The target is a bacterial ferrous iron transporter FeoA-like domain-containing protein, with this sequence: MSTEPQVGKRSKLGELRKGASGQIVAVASEEGANYTQLLEMGLLEGARIEVVHEAPFGGDPIAVRVRGALIALRRNEANHITVELSSR

The starting binder is a 119-residue nanobody: EVQLVESGGGLVKPGGSLRLSCAASGFTLSTYWNFWFRQAPGKEREFVSAILTSGSTTYADSVKGRFTISRDNAKNSLYLQMNSLRAEDTAVYYCVTNIFTDDSEKTYWGQGTLVTVSS

Here is the predicted structure of the unmutated complex.
């Protein structure tokens, strides 16, 4: 059975595919993440986010749109961010 | 015609620095995703760094804090400043641009420039 994004489901940003969107519900501060840097890029709780592109050759890094800005993230960086998926 | 031409590679001792350059022609770098990849002898190509159209950057963990990607839009050129070089940084470094359209995606590679880090 394939795994598809579902409205309301929570997932790590770094596990999402191109086209997924939702709202950031958590940003982890404890595990090697540059928490302040993520917040300064607009990656904060309540922000809407969309995965708009994936890099060639394995899909890492990803490009995400948040508050109109396009930001490059390695998937391991993105996995500090939890997103509640939406259909938007 | 799209072209990417790297330069600046060479032999350097551990702890040293190099600056790689990539001159682009036939397109505007700042409208697409630009990357540095590298390939060490006997290994697969690996991601080094990327810069998006927005100027947002990201790095492989192995180079973060030591390497800096930048773009000079006026010169249509991409750069990689490499500091605190280590033997494991020895590789051919490639400038890469991923060009998207609504209907297609195409990846362009430069010819590569060799960086050797050795005593």
């Amino acid at each position: 059975m394939s795994t598809e994004p579902q409205v309301g489901k929570r997932s790590k940003l770094g596990e999402l595919r191109k086209g997924a969107s939702g709202q950031i519900v958590a940003v982890a501060s404890e595990e090697g993440a540059n928490y302040t840097q993520l917040l300064e890029m607009g990656l904060l709780e309540g922000a809407r986010i969309e995965v708009v592109h994936e890099a060639p050759f394995g899909g890492d890094p990803i490009a995400v749109r948040v508050r109109g800005a396009l930001i490059a993230l390695r998937r391991n960086e993105a996995n500090h961010i939890t997103v509640e998926l939406s259909s938007r | 015609e799209v072209q990417l031409v790297e330069s600046g590679g060479g032999l350097v001792k551990p702890g040293g620095s190099l600056r790689l350059s990539c001159a682009a022609s036939g397109f505007t770098l700042s409208t697409y995703w630009n990357f540095w990849f590298r390939q060490a002898p006997g290994k697969e190509r690996e991601f080094v760094s990327a810069i998006l159209t927005s100027g947002s950057t990201t790095y492989a963990d192995s180079v973060k804090g030591r390497f800096t990607i930048s773009r000079d839009n006026a010169k249509n050129s991409l750069y990689l400043q490499m500091n605190s070089l280590r033997a494991e940084d020895t590789a051919v470094y490639y400038c890469v641009t991923n060009i998207f359209t609504d209907d297609s995606e195409k990846t362009y590679w430069g010819q590569g420039t060799l960086v050797t880090v050795s005593s």

Residues are numbered sequentially along each chain, without an antibody numbering scheme. The site centres on target strands carrying His53, Glu54, Ala63 and the nonpolar run of Leu70, Ile71 and Ala72. Beside them, a loop presents Ala55, Pro56, Phe57 and Pro61, while Arg74, Asn76 and Glu77 form a polar edge. The nanobody meets this surface with its three binding loops, CDR1, CDR2 and CDR3, and with part of its framework.

None of these binders has been made or tested, so structures and outcomes alike are computed predictions. Each variant is built from the working design, the best so far, and compared with it.

Carrying W33L, the binder is predicted to bind about as well as the starting design. Trp33, in CDR1, lies against the target's His53, Glu54, Ala55 and Ala63. Leucine keeps only His53, while the binder's Phe37 picks up a contact with target Pro56. A smaller hydrophobic side chain seems adequate here, but it offers no advantage, and tryptophan stays.

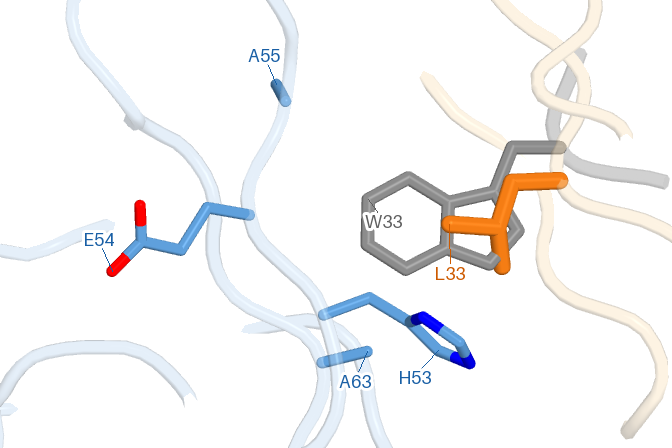
W33L, with the old side chain in gray, the new one in orange, and target His53, Glu54, Ala55 and Ala63 in blue. The close-ups each come from a single predicted structure, whose polar contacts are dashed; the description keeps to bonds found in a majority of the models.

The variant with W33T and F100Q performs far worse than the working design in the prediction. Trp33 and CDR3's Phe100 both rest against target His53, and these swaps replace their aromatic rings with polar groups. Losing that shared cover is a plausible cause, though the new side chains cannot be placed reliably and their effects cannot be separated.

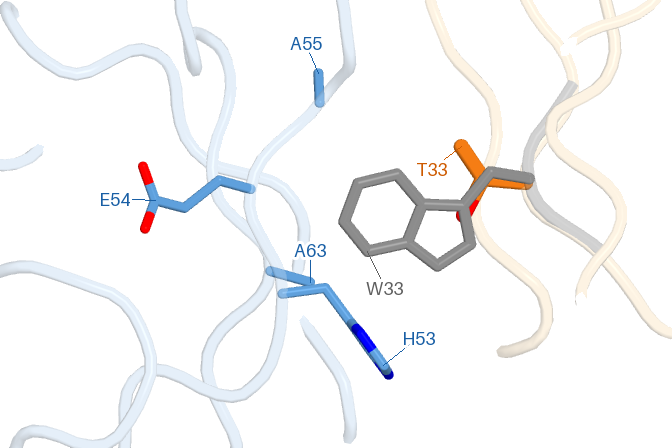
W33T, overlaid on the earlier pose, with target His53, Glu54, Ala55 and Ala63.

For S56M with T58K, the computed binding outlook is strongly negative. In CDR2, Ser56 touches target Ile71 and hydrogen-bonds to the backbone of Ala72. The binder's Thr58 fits against target Pro61, Ala72 and Arg74 and hydrogen-bonds to Glu77. The variant has no dependable structure, but both hydroxyls are gone, and long side chains probably struggle to fit where short ones sat.

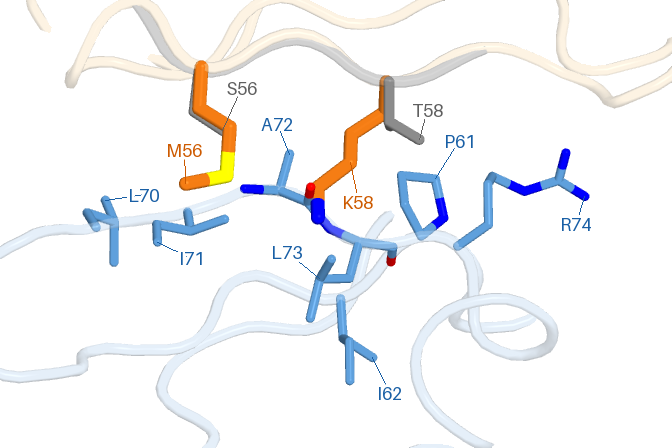
S56M and T58K, overlaid on the earlier pose, near target Pro61, Ile71, Ala72 and Arg74.

L52W brings a large predicted loss in binding. Leu52, in CDR2, nestles among the target's Ala63, Leu70, Ile71 and Ala72, an aliphatic side chain on an aliphatic patch. Tryptophan is hydrophobic too, but its broad, rigid ring may not suit the space. Where it would settle is uncertain.

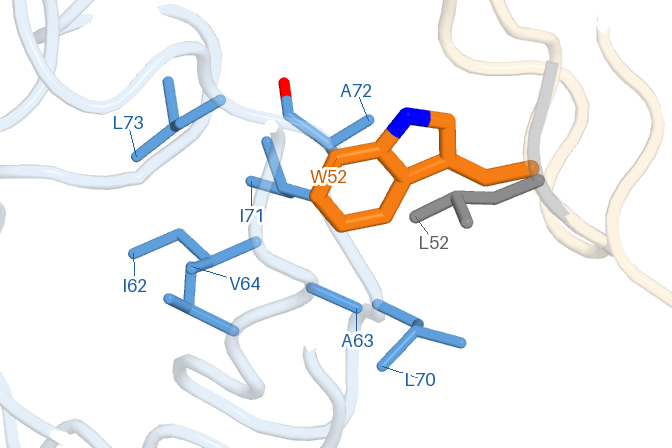
L52W, overlaid on the earlier pose, with target Ala63, Leu70, Ile71 and Ala72.

The E105W variant is expected to lose affinity. Glu105, in CDR3, only grazes target Pro56, and the tryptophan has no reliable position, so the contacts do not explain the loss. One possibility is that a negative charge is useful near the target's Lys18.

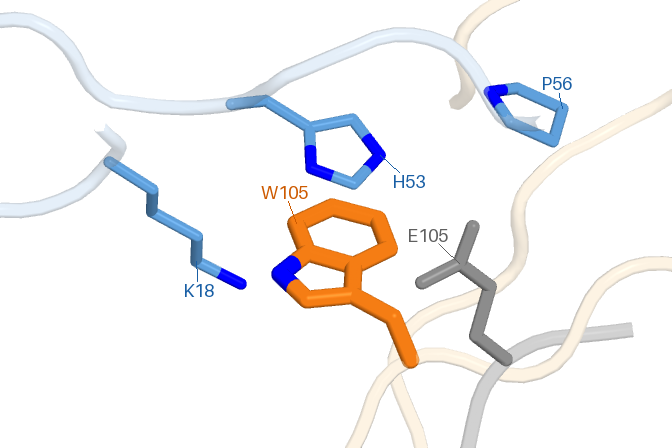
E105W beside target Lys18, His53 and Pro56.

The computed verdict on S54Y is that it destabilizes binding. Ser54, in CDR2, sits against target Leu70 and hydrogen-bonds to its backbone. Tyrosine also has a hydroxyl, but holds it much farther from the main chain, where it probably cannot make the same bond. Its actual placement is unresolved.

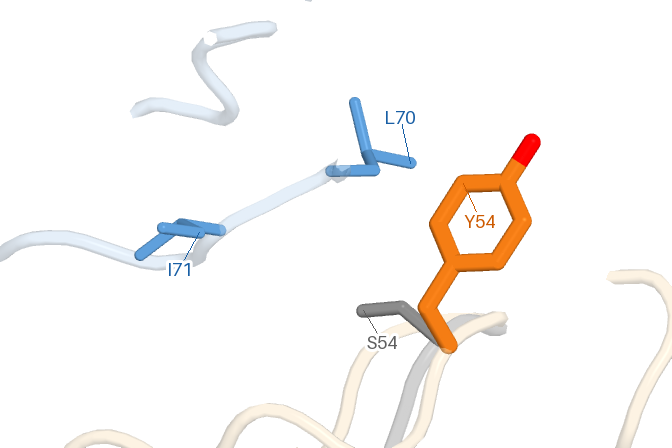
S54Y, overlaid on the earlier pose, with target Leu70 and Ile71.

With W33N, the binder is predicted to bind far worse than the working design. The swap removes the ring that covers target His53, Glu54, Ala55 and Ala63, and no clear arrangement emerges for asparagine. Since leucine is tolerated and is roughly similar in size, hydrophobic character looks more important here than sheer bulk.

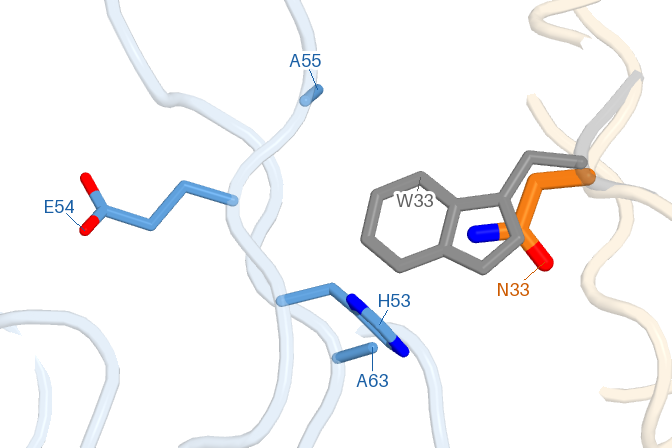
W33N, overlaid on the earlier pose, facing target His53, Glu54, Ala55 and Ala63.

The F35V variant fares worse than the working design in the modelling. Phe35, in CDR1, leans on Ala55 and Pro56 in the target's loop, and aromatic rings often pair well with proline. Valine is still nonpolar but may be too short to reach, although its position cannot be pinned down.

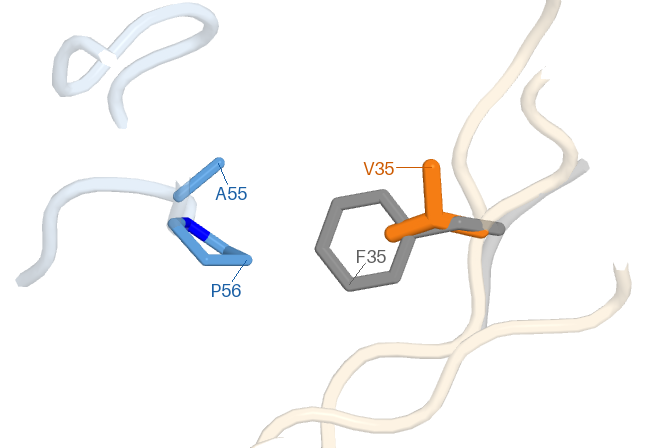
F35V next to target Ala55 and Pro56.

The predicted outlook for T58Y is much poorer binding. Threonine tucks against target Pro61, Ala72 and Arg74 while offering its hydroxyl to Glu77. There is no trustworthy placement for tyrosine, but crowding is a reasonable inference, and it would also fit the earlier result with lysine here.

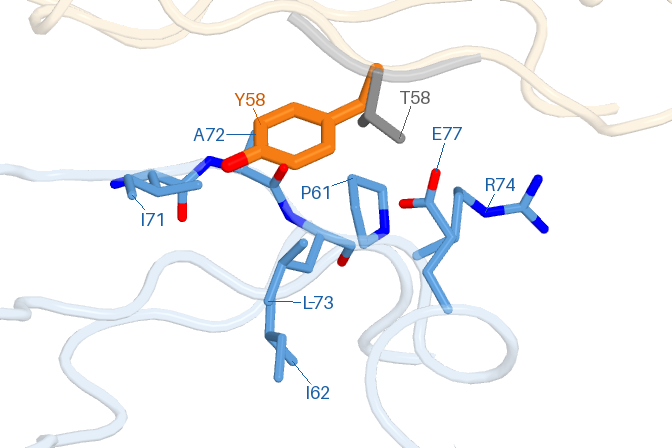
T58Y, overlaid on the earlier pose, among target Pro61, Ala72, Arg74 and Glu77.

Combining L52D with T58Y gives a large computed loss as well. Aspartate brings a charge to the position facing target Ala63, Leu70, Ile71 and Ala72, where burying it should be costly. Neither new residue can be located with confidence, however, and T58Y is so damaging alone that this result says little about aspartate.

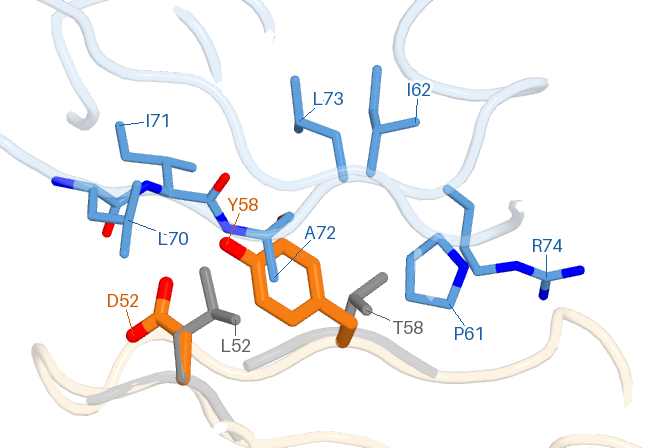
L52D and T58Y, overlaid on the earlier pose, near target Pro61, Leu70, Ala72 and Arg74.

The variant pairing W33K with L52F is expected to lose much of its affinity. The binder's Trp33 and Leu52 both touch target Ala63, in the middle of the site. Lysine adds charge to this region and phenylalanine adds a rigid ring. Either could upset the fit, and the predicted structure is too uncertain to say which.

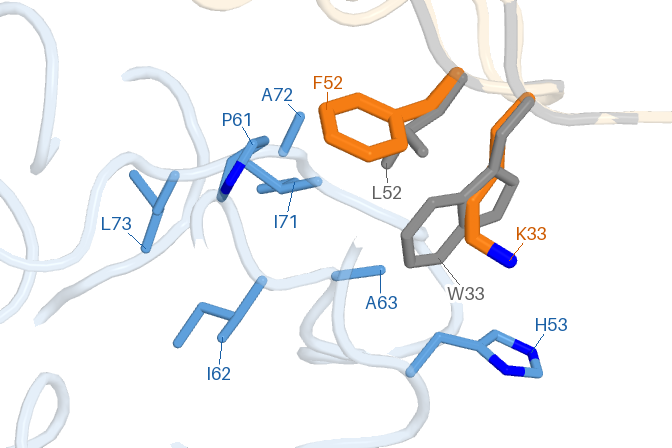
W33K and L52F, overlaid on the earlier pose, with target His53, Ala63, Ile71 and Ala72.

T53S is predicted to stabilize binding, and it becomes part of the working design. This CDR2 swap removes a methyl group and keeps the hydroxyl. Threonine and serine both just brush target Leu70, so the contacts leave the gain unexplained.

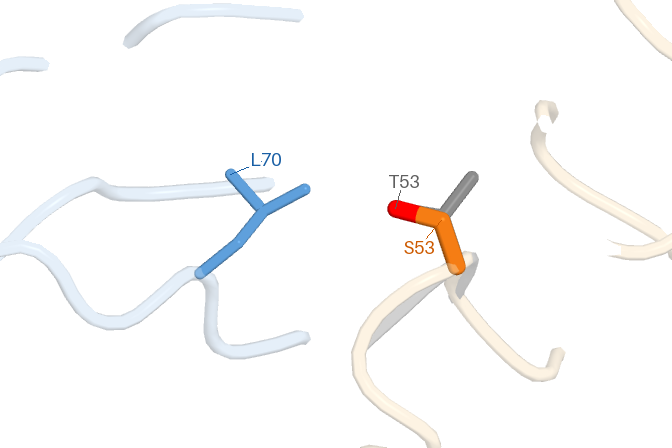
T53S beside target Leu70.

Carrying T58N and F100N, the binder is modelled as binding far worse than the new working design. In that design, Thr58 rests on target Pro61, Ala72 and Arg74. Asn58 gives up Pro61 but forms hydrogen bonds to Arg74, Glu77 and the backbone of Ala72. Meanwhile, Asn100 hardly reaches target His53, which Phe100 covered, and the binder's Lys64 loses its salt bridge to target Glu77. The added hydrogen bonds apparently fail to repay those losses, though neither swap can be blamed alone.

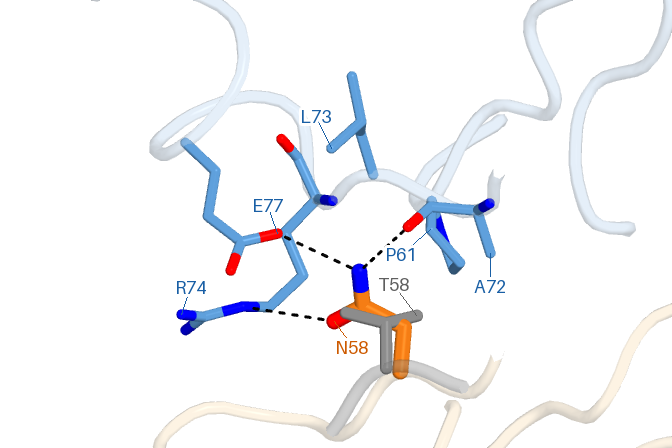
T58N among target Pro61, Ala72, Arg74 and Glu77.

The variant with T58S and N98I outperforms the working design in the prediction, and both swaps are kept. Ser58 stays against target Pro61 and Ala72 while letting go of Arg74. In CDR3, Asn98 only skims target Glu54 and Pro56, whereas Ile98 sits firmly against Pro56. That nonpolar contact may help, but the gain belongs to the pair.

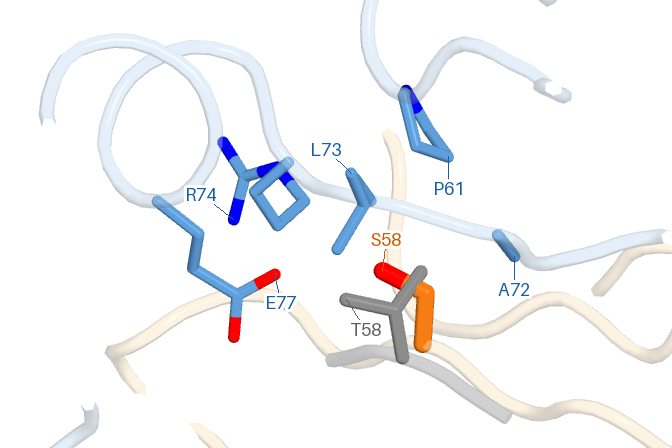
T58S with target Pro61, Ala72, Arg74 and Glu77.

For I98L with F100Y, the computed outlook is positive, and both join the working design. Leu98 gives up isoleucine's contact with target Pro56 and only lightly touches Glu54. Tyr100 lies against target His53 as phenylalanine did, keeping the aromatic ring and adding a hydroxyl. These contacts offer no clear reason for the improvement.

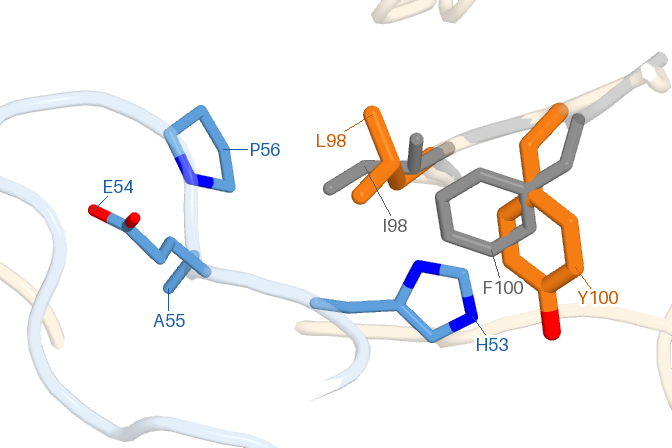
I98L and F100Y near target His53, Glu54, Ala55 and Pro56.

Together, L52D and S53D cause a large predicted loss. Leu52 covers target Ala63, Leu70, Ile71 and Ala72, with Ser53 at the fringe near Leu70. The aspartates have no settled placement, but adjacent negative charges are probably a poor match for side chains that offer nothing to balance them.

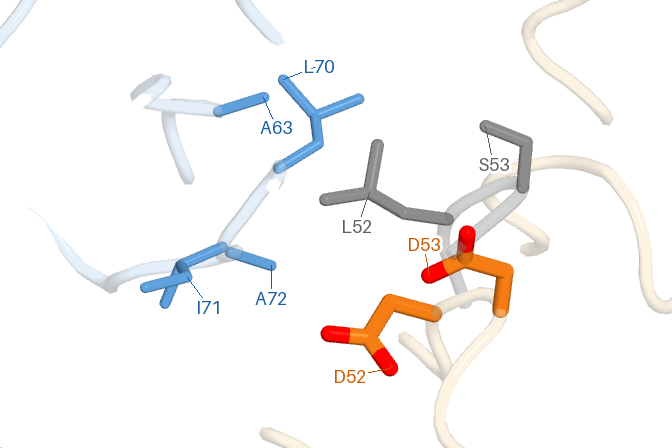
L52D and S53D facing target Ala63, Leu70, Ile71 and Ala72.

The L52G variant is expected to suffer a steep drop in affinity. Glycine leaves no side chain to cover target Ala63, Leu70, Ile71 and Ala72, and it may loosen CDR2 as well. The bound arrangement is uncertain, but taken with L52W, this suggests that the position needs a nonpolar side chain of about leucine's size.

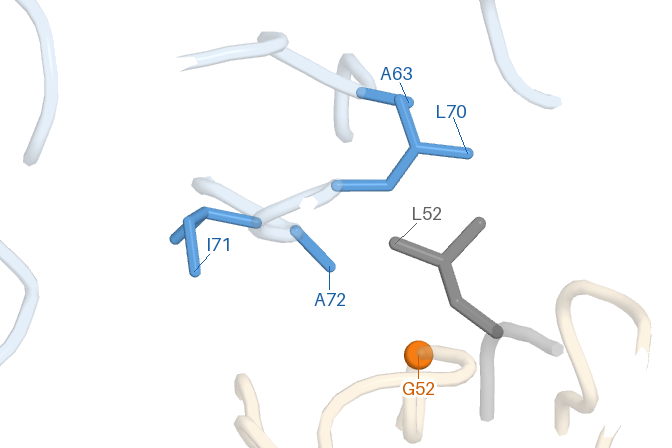
L52G with target Ala63, Leu70, Ile71 and Ala72.

S54P with V96S is computed to be destabilizing for binding, so neither is kept. Proline forfeits Ser54's contact and backbone hydrogen bond with target Leu70. In CDR3, Val96 only grazes target Pro56, and its serine replacement makes no lasting contact. Elsewhere, the binder's Trp33, Leu98 and Trp109 gain contacts with target Ala72, His53 and Pro56 respectively, while Leu52 loses target Ala63 and Ser56 loses target Ile71. CDR2 may be seated less well, although the swaps' separate effects are unknown.

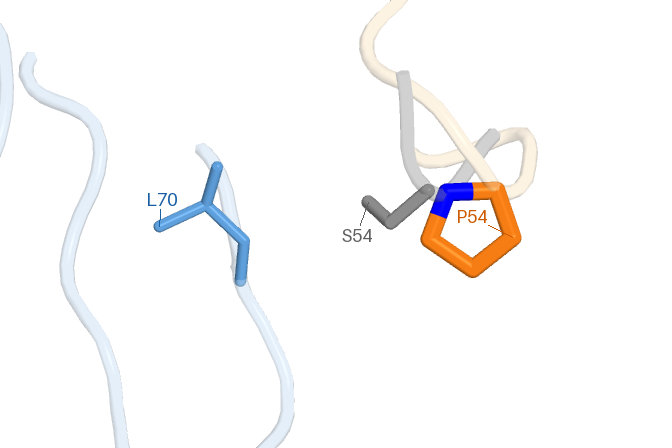
S54P beside target Leu70.

The best design overall carries T53S, T58S, N98L and F100Y, and is predicted to bind far better than the start, with a confidently modelled interface. Its sequence is: EVQLVESGGGLVKPGGSLRLSCAASGFTLSTYWNFWFRQAPGKEREFVSAILSSGSTSYADSVKGRFTISRDNAKNSLYLQMNSLRAEDTAVYYCVTLIYTDDSEKTYWGQGTLVTVSS

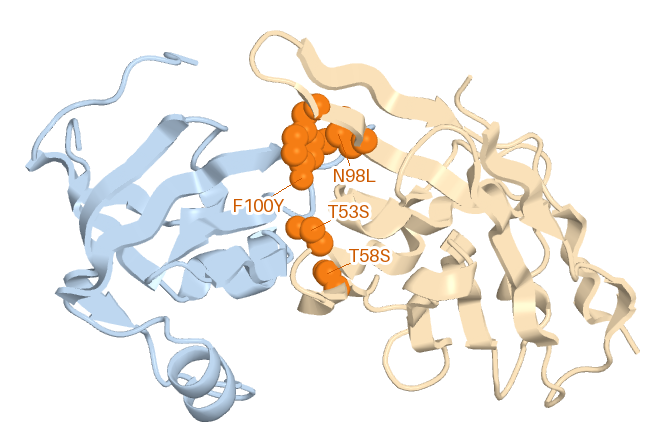
The whole final complex, with the target in pale blue, the binder in pale orange, and the side chains that differ from the start as orange spheres.

Against this target, the predictions favor a closely fitted hydrophobic centre. The binder's Leu52 suits the patch formed by target Ala63, Leu70, Ile71 and Ala72. Binder position 33 needs a sizeable hydrophobic side chain: leucine is tolerated, and the final tryptophan spans target His53 to Ala55 and Pro61 to Ala63. Aromatic rings flank this centre, with Phe35 on target Ala55 and Pro56, and Tyr100 on target His53. Leucine at binder position 98 is part of the best combination, though its own contribution is unclear.

Along the rest of CDR2, the predictions favor small hydroxyl-bearing residues. Ser54 and Ser56 hydrogen-bond to the target backbone at Leu70 and Ala72, Ser58 fits against target Pro61, and serine does better than threonine at position 53. Around the rim of the final model, the binder's Glu105 and Lys64 form salt bridges with target Lys18 and Glu77, and its Tyr59 and Asp61 hydrogen-bond to target Arg74 and Asn76. Framework residues Phe37, Arg45 and Trp109 gather around target Phe57, and Phe47 meets target Pro61 and Arg74, though no swap probes these framework positions.

The changes to avoid, by these predictions, are polar residues at binder position 33, a much larger or smaller side chain at 52 and probably a charged one, bulk at 54 or 58, shrinking Phe35, and trading Glu105 for a large hydrophobic ring.